Target, a 3D domain-containing protein from Bacillaceae: MAKAKEEEKAREIAKAKEEEKAREIAKAKEEERAKEVSKNNIESAKRELTVVATAYTADPSENGTYGGRVLTAMGHDLTANPNMRIIAVDPKVIPLGSKVWVEGYGEAIAGDTGSAIKGNRIDVLMGSKSKAMNWGRQTVKVKIL

Starting binder, an 87-residue minibinder: EEFSPFERQLKFSIMIQYVRFLEERGDARAGEYRRYIARFFEESEPNEDYFEKFRRFVRESPENYREFRDEYRDYYSDDIFDFFEER

Predicted structure:
Amino acid sequence: MAKAKEEEKAREIAKAKEEEKAREIAKAKEEERAKEVSKNNIESAKRELTVVATAYTADPSENGTYGGRVLTAMGHDLTANPNMRIIAVDPKVIPLGSKVWVEGYGEAIAGDTGSAIKGNRIDVLMGSKSKAMNWGRQTVKVKIL
Amino acid sequence: EEFSPFERQLKFSIMIQYVRFLEERGDARAGEYRRYIARFFEESEPNEDYFEKFRRFVRESPENYREFRDEYRDYYSDDIFDFFEER
Repeated sequence: MAKAKEEEKAREIAKAKEEEKAREIAKAKEEERAKEVSKNNIESAKRELTVVATAYTADPSENGTYGGRVLTAMGHDLTANPNMRIIAVDPKVIPLGSKVWVEGYGEAIAGDTGSAIKGNRIDVLMGSKSKAMNWGRQTVKVKIL
Repeated sequence: EEFSPFERQLKFSIMIQYVRFLEERGDARAGEYRRYIARFFEESEPNEDYFEKFRRFVRESPENYREFRDEYRDYYSDDIFDFFEER
């Protein structure tokens, strides 16, 4: 009786460990695939430009709201996703919806606009005012993917 | 006949940008239009009926929409702008 119960418990532990290992392998494969896709996109970029980049946050004090939510020009919910990789652009320079790579920031979607964001100027979304202040104002490369 | 997910996102984007445009001009109706957009956000997903009903707001001030379209003409293709001017 005690032996059979110990063996069943050991099987359950082994099954749980195998399921955890499978999840870890699946996560690692997904991460590796995502990195490879990103690298291929950057290497095949059709257009590169140099911009002045500042940063902003999803704080309602910096943005208008829609029912208490901060939305990008394309309707992304920044209140729910304050760390989303979004930039504000001049759509005459970088079309809305474009996938881009921003030096020092990473891959992002050109999903927002701002009245001060014209020409070779962008604003990168940061998850906090502290991160936005640390970004500061800098000249960076942008690749349109 | 059905718009792609990206085209639907661009329709929503025009609605947001038009409200922003009106707010910058101090237009008294911008608040009403903003609240209408907030209802889209609270539902599961904007649909063609909500976009079609936004045409009412465009018809209320067609000169404002034409000015908006002229200023933003490089932001969107003509067919997305045209959608909101149709009956």

The site consists almost entirely of target loops. The binder's first helix lies along target residues Leu71 to His76 and reaches Asp112 and Thr113, while its second helix covers target Tyr66 and Leu71. Binder Tyr75 and Tyr76 meet target Pro91, Leu96 and Lys118. All structures and binding effects here are computed, not measured. Each candidate is built on, and compared with, the best design so far, called the incumbent.

The first candidate changes glutamate 42 to aspartate in the binder's second helix, where Glu42 has no steady contact with the target. Engineered into the starting design, the replacement is predicted to tighten binding, and this becomes the incumbent. Asp42 keeps the charge on a shorter side chain but makes no steady contact either, so the contacts leave the gain unexplained.

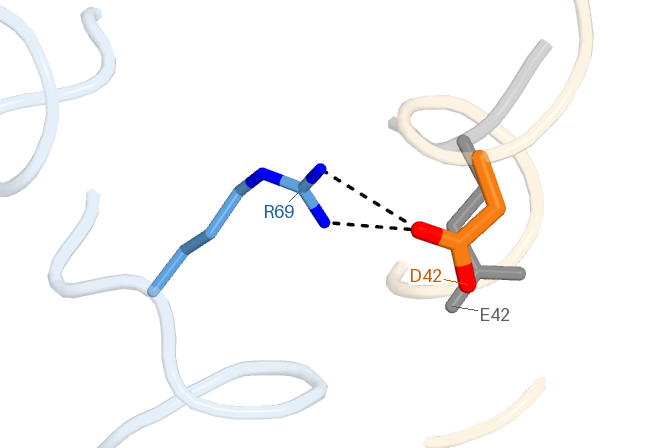
Glutamate 42 to aspartate near target Arg69, with the old side chain gray, the new one orange and target residues blue. These views use one predicted model apiece and draw its polar contacts as dashes; the text follows the consensus of the predictions, so the two can differ.

The next candidate pairs glutamate 23 to arginine, in the first helix, with isoleucine 37 to valine, in the second. Glu23 has no steady partner, and Ile37 rests on target Tyr66. With these replacements predicted affinity rises, and both are carried forward. Arg23 grazes target Asn63 and Gly64, Val37 stays on Tyr66, and binder Val19 joins it there. Binder Tyr75 gains target Thr113, while Phe6 and Ser13 give up some packing. A closer fit around Tyr66 may help, but neither replacement can be credited alone.

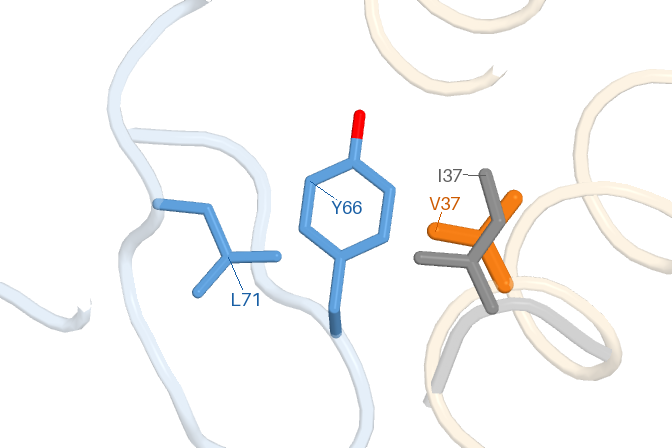
Isoleucine 37 to valine, with target Tyr66 and Leu71.

Alanine 38 to glycine removes a second-helix methyl group that lies against target Tyr66. The sequence containing it is predicted to bind about as tightly, and the incumbent stays. Gly38 only brushes target Tyr66 and Gly67, but binder Ile16 now reaches Tyr66 and Phe12 reaches target Leu71, which may compensate.

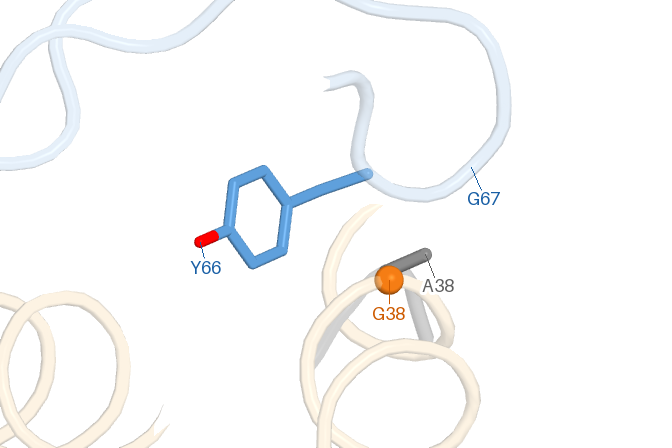
Alanine 38 to glycine, with target Tyr66 and Gly67.

Glutamine 17 to isoleucine comes with serine 77 to proline. Gln17, in the first helix, touches target Ala73 and hydrogen-bonds to Thr113; Ser77, in a loop, has no steady contact. Introduced into the incumbent, the pair is predicted to loosen binding greatly. Ile17 keeps Ala73 but cannot form the hydrogen bond, binder Tyr75 also leaves Thr113, and Pro77 finds no partner. The lost bond is a plausible cause, though the proline could contribute.

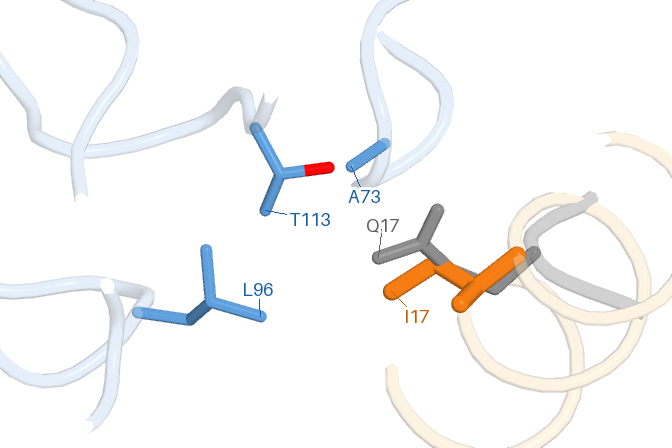
Glutamine 17 to isoleucine, with target Ala73, Leu96 and Thr113.

Another candidate combines serine 13 to alanine with arginine 35 to glutamate. Ser13, in the first helix, hydrogen-bonds to the backbone of target Ala73, while Arg35, in the second, has no steady contact. Predicted affinity falls sharply. The binder can no longer be placed reliably on the target, and either the missing hydroxyl or the reversed charge could be responsible.

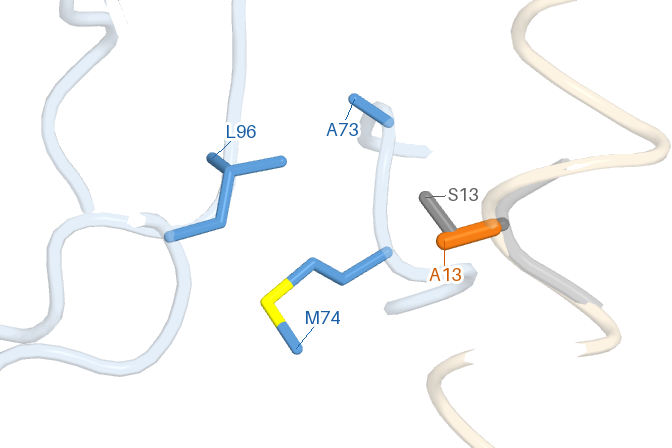
Serine 13 to alanine, with target Ala73, Met74 and Leu96.

Phenylalanine 57 to valine alters the third helix, at a position with no steady target contact. This sequence is expected to bind more loosely. Val57 is also clear of the target, yet binder Val19 loses target Tyr66 and Tyr75 loses Thr113, while Phe6 regains target Gly97. The large ring may support the binder's own core and so position the helices that bind.

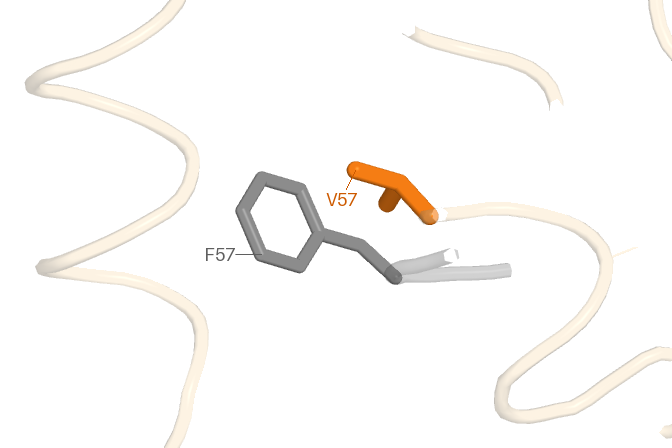
Phenylalanine 57 to valine, with no target residue close enough to be drawn.

Serine 13 to alanine is now tried alone, removing the hydroxyl that bonds to the backbone of target Ala73. The replacement is predicted to weaken binding greatly. Again no dependable placement emerges, so the change at binder position 35 is not needed for that effect. The hydroxyl probably helps fix the first helix against the target loop.

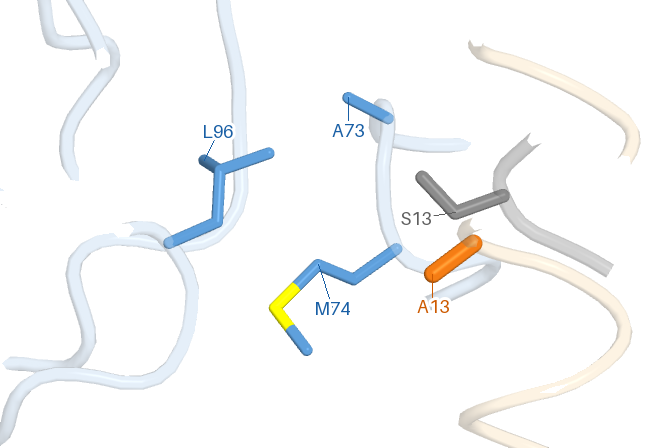
Serine 13 to alanine as a single replacement, with target Ala73, Met74 and Leu96.

Arginine 20 to leucine is paired with aspartate 74 to asparagine. Arg20, in the first helix, hydrogen-bonds to the backbone of target Leu71, lies on Ala73 and forms a salt bridge with Asp112. Binder Asp74, in the fourth helix, touches target Lys92. With the binder so modified, computed affinity drops steeply, and its position on the target becomes uncertain. Leucine offers neither charge nor side-chain hydrogen bonds, a likely cause, although the effects of the two replacements cannot be separated.

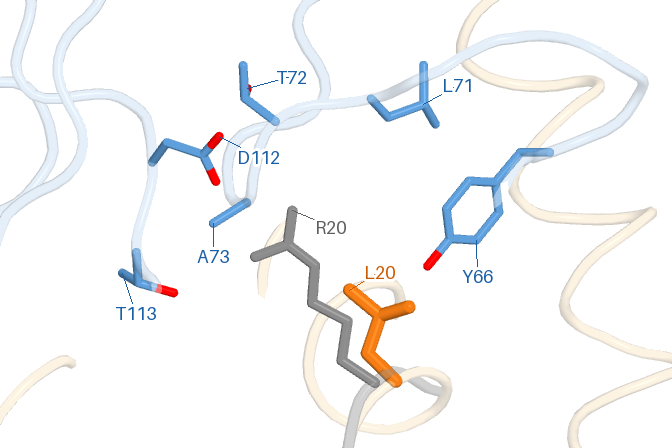
Arginine 20 to leucine, laid onto the earlier design's pose, with target Leu71, Ala73, Asp112 and Thr113.

Phenylalanine 41 to tryptophan enlarges a second-helix ring that sits against target Arg69 and Leu71. The resulting sequence is predicted to bind far more loosely. Trp41 keeps both partners and adds target Gly75, and binder Asp42 gains a salt bridge with Arg69, while Arg34 loses packing against target Thr65. The contacts do not readily explain so large a loss; the indole may be too bulky to fit comfortably.

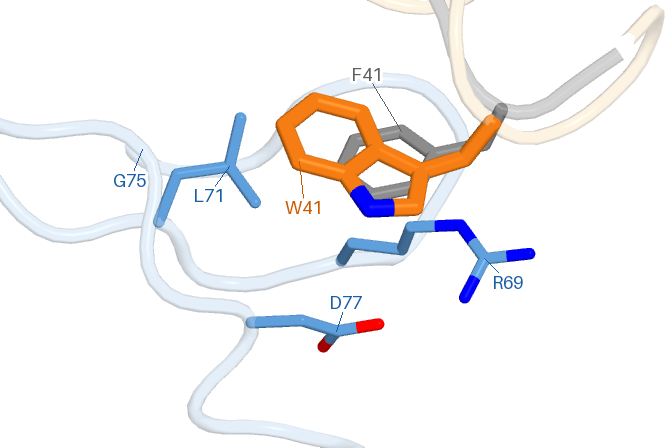
Phenylalanine 41 to tryptophan, with target Arg69, Leu71, Gly75 and Asp77.

Glutamine 17 to isoleucine returns by itself, at the position that touches target Ala73 and hydrogen-bonds to Thr113. Built into the incumbent, it loosens predicted binding greatly, even without the proline. Ile17 retains only Ala73, and binder Ile16 shifts from target Leu71 to Ala73. The position seems to need a polar tip that can reach the threonine.

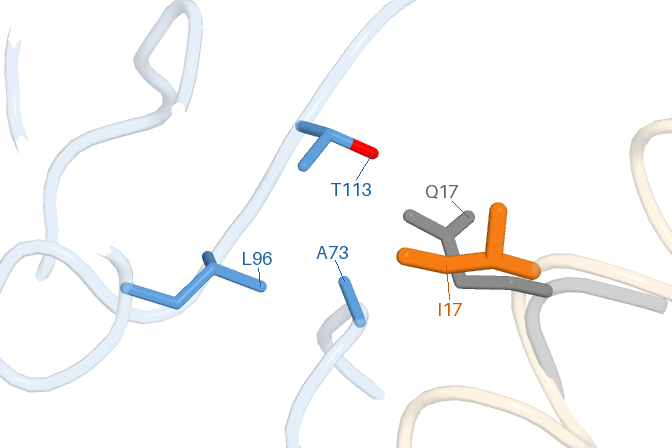
Glutamine 17 to isoleucine as a single replacement, with target Ala73, Leu96 and Thr113.

Phenylalanine 12 to leucine comes with serine 61 to glutamate. Phe12, in the first helix, covers target Gly75, and Ser61, in a loop, has no steady contact. Predicted affinity holds roughly steady, and neither replacement is kept. Leu12 only skims target Met74 and Gly75, and Glu61 finds no partner. Binder Ser13 gains Met74 and Asp42 pairs with target Arg69, perhaps offsetting the smaller side chain.

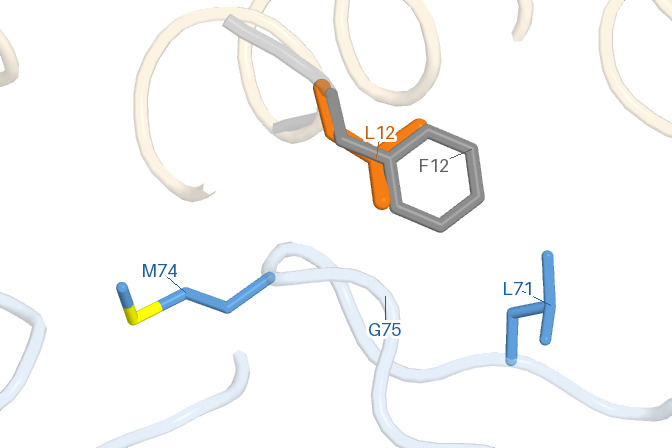
Phenylalanine 12 to leucine, with target Leu71, Met74 and Gly75.

Arginine 23 to proline changes a first-helix residue that lightly touches target Asn63 and Gly64. This sequence is modelled as binding much more loosely. Pro23 has no steady contact, and binder Ile16, Gln17 and Val19 lose their packing against target Leu71, Ala73 and Tyr66 respectively, though Ile16 picks up Ala73. Proline lacks the backbone NH used in helical hydrogen bonding, so it probably distorts the helix.

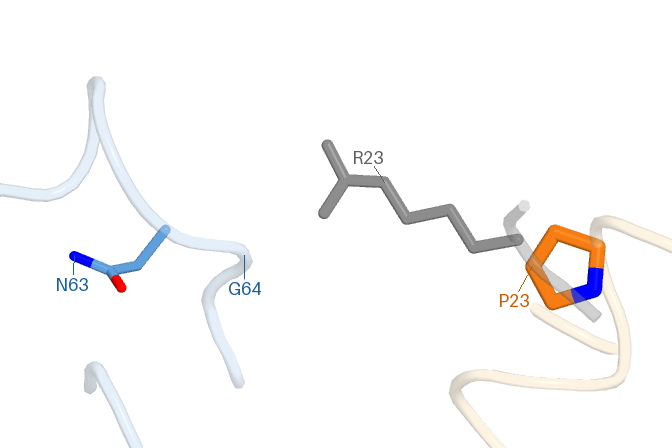
Arginine 23 to proline, with target Asn63 and Gly64.

Arginine 34 to alanine trims a second-helix side chain that lies against target Thr65 and Tyr66 and hydrogen-bonds to the Thr65 backbone. The replacement is predicted to tighten binding, and this candidate becomes the incumbent. Ala34 still touches Tyr66, binder Arg23 takes over the bond to Thr65, and Asp42 forms a salt bridge with target Arg69. Removing the long side chain may make room for Arg23 and let the second helix settle.

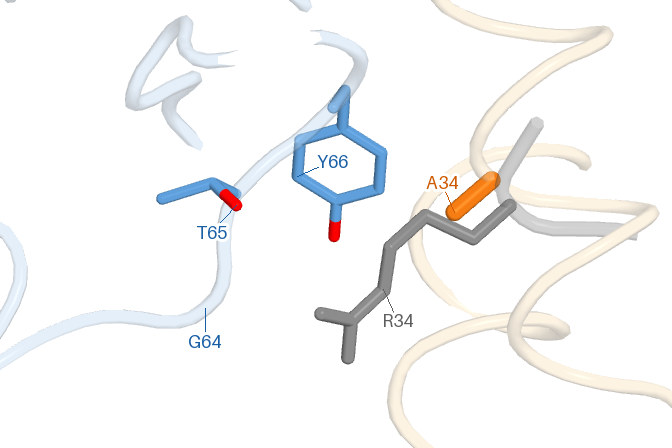
Arginine 34 to alanine, with target Gly64, Thr65 and Tyr66.

On this background, serine 13 to alanine is joined by asparagine 64 to alanine. Ser13 still bonds to the backbone of target Ala73, and binder Asn64, in the fourth helix, has no steady contact. Predicted affinity falls. The binder keeps a defined position this time, but Ala13 only brushes target Ala73 and Met74, and Ala64 has no partner. Binder Asp42 loses target Arg69, and Tyr75 loses Thr113. This again suggests that the hydroxyl matters, though the loss is milder than before.

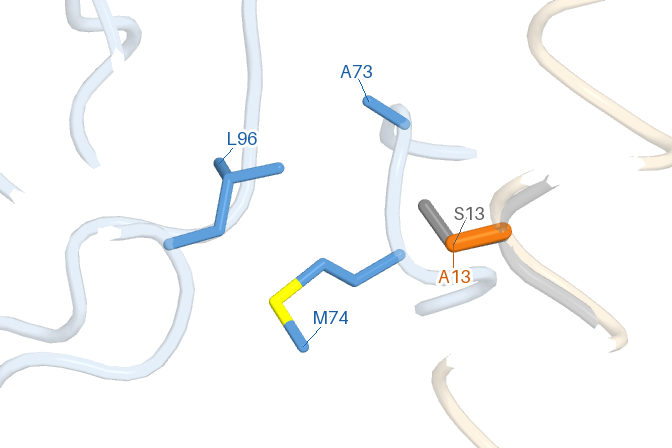
Serine 13 to alanine, with target Ala73, Met74 and Leu96.

Glutamine 9 to isoleucine and phenylalanine 12 to methionine both alter the first helix. Gln9 rests on target Met74 and hydrogen-bonds to its backbone, while Phe12 covers Gly75. The sequence containing both is expected to bind more loosely. Ile9 and Met12 keep the packing, and contacts appear elsewhere, including a salt bridge from binder Asp74 to target Lys92. The bond to Met74 is gone, however, which may outweigh those gains; the methionine's share is unknown.

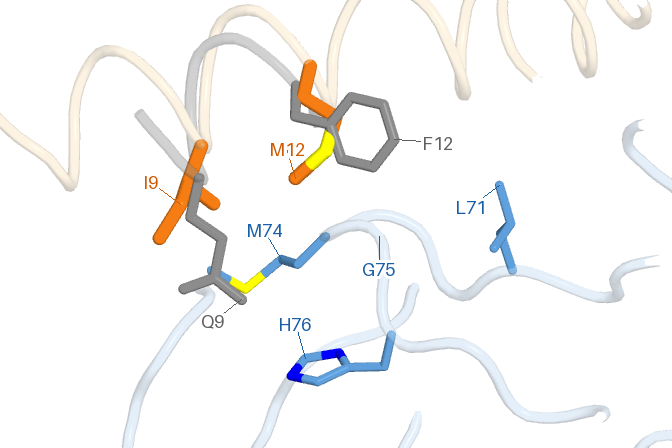
Glutamine 9 to isoleucine and phenylalanine 12 to methionine, with target Leu71, Met74, Gly75 and His76.

Glutamine 9 to phenylalanine is combined with aspartate 74 to asparagine, changing the binder's partners for target Met74 and Lys92 respectively. Together they are predicted to loosen binding greatly. The binder shifts on the target, and Phe9 and Asn74 only graze those partners. Binder Asp42 loses target Arg69, and Tyr76 leaves Leu96. Losing the backbone hydrogen bond may again matter, with ring bulk or the lost charge possibly adding to it.

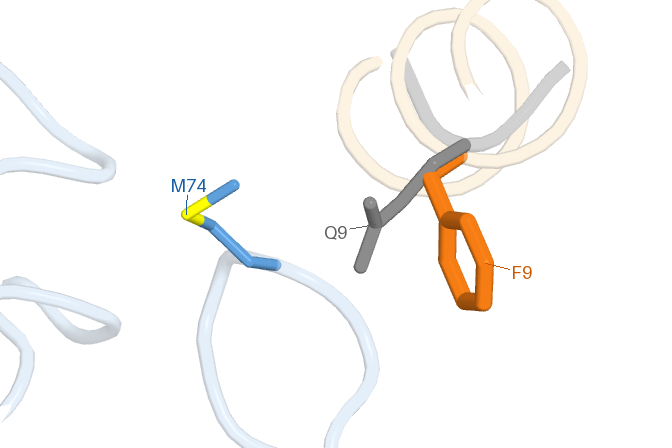
Glutamine 9 to phenylalanine, with the old binder laid onto the new pose and target Met74 drawn.

Phenylalanine 41 to valine shrinks the side chain lying against target Arg69 and Leu71. The binder's computed affinity holds about steady, so the incumbent remains. Val41 keeps both contacts. Set beside the tryptophan result, this suggests that the spot accepts a modest hydrophobic group but has little spare room.

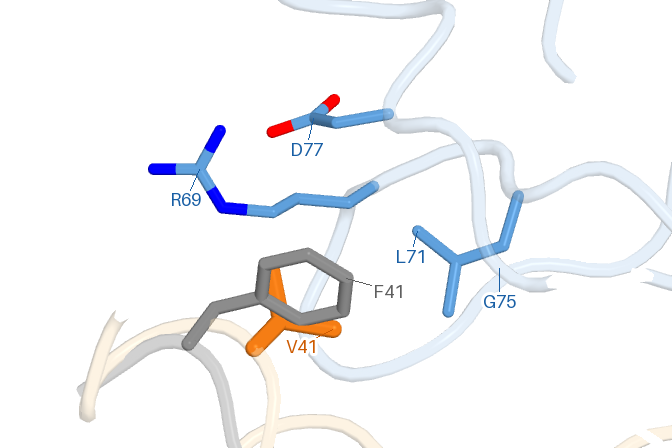
Phenylalanine 41 to valine, with target Arg69, Leu71, Gly75 and Asp77.

Arginine 20 to tyrosine replaces the residue that hydrogen-bonds to the backbones of target Leu71 and Thr113, lies on Ala73 and pairs with Asp112. This sequence is predicted to bind far more loosely, with no reliable placement on the target. As with leucine, a neutral side chain probably cannot stand in for arginine's charged, hydrogen-bonding tip.

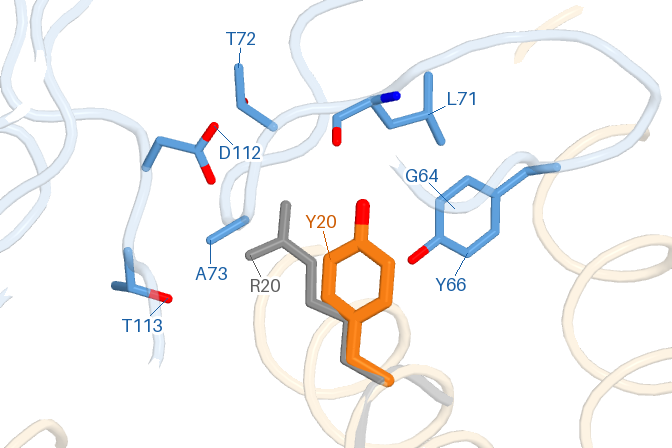
Arginine 20 to tyrosine, laid onto the earlier design's pose, with target Leu71, Ala73, Asp112 and Thr113.

The best design overall carries glutamate 23 to arginine, arginine 34 to alanine, isoleucine 37 to valine and glutamate 42 to aspartate. It is predicted to bind far better than the starting binder, and its interface is modelled with confidence.

Its sequence: EEFSPFERQLKFSIMIQYVRFLRERGDARAGEYARYVARFFDESEPNEDYFEKFRRFVRESPENYREFRDEYRDYYSDDIFDFFEER

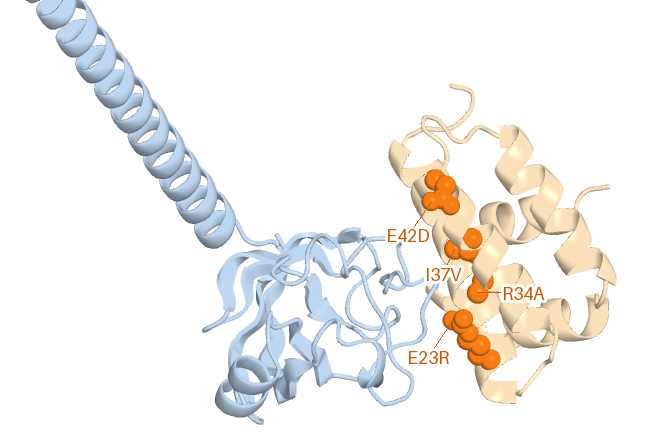
The final complex, with the target pale blue, the binder pale orange and side chains that differ from the start as orange spheres.

Against this target, the predictions favor a first helix whose polar side chains engage the loops. Binder Ser13 bonds to the backbone of target Ala73, Gln17 reaches Thr113, and Arg20 ties Leu71, Asp112 and Thr113 together. Gln9, on the Met74 backbone, also looks worth keeping, although it is only replaced alongside other residues.

Around target Tyr66, the predictions favor compact nonpolar groups, represented by binder Val19, Ala34, Val37 and Ala38, with Arg23 reaching the backbone of target Thr65. Binder position 41 takes phenylalanine or valine against target Arg69 and Leu71, beside Asp42, which pairs with Arg69. Binder Tyr75 and Tyr76 cover the patch around target Pro91, Leu96 and Lys118, but their replacement is untested.

The predictions argue against trading the first helix's hydrogen bonds for hydrophobic contact, and against proline at binder position 23, tryptophan at 41 or shrinking Phe57 to valine away from the interface.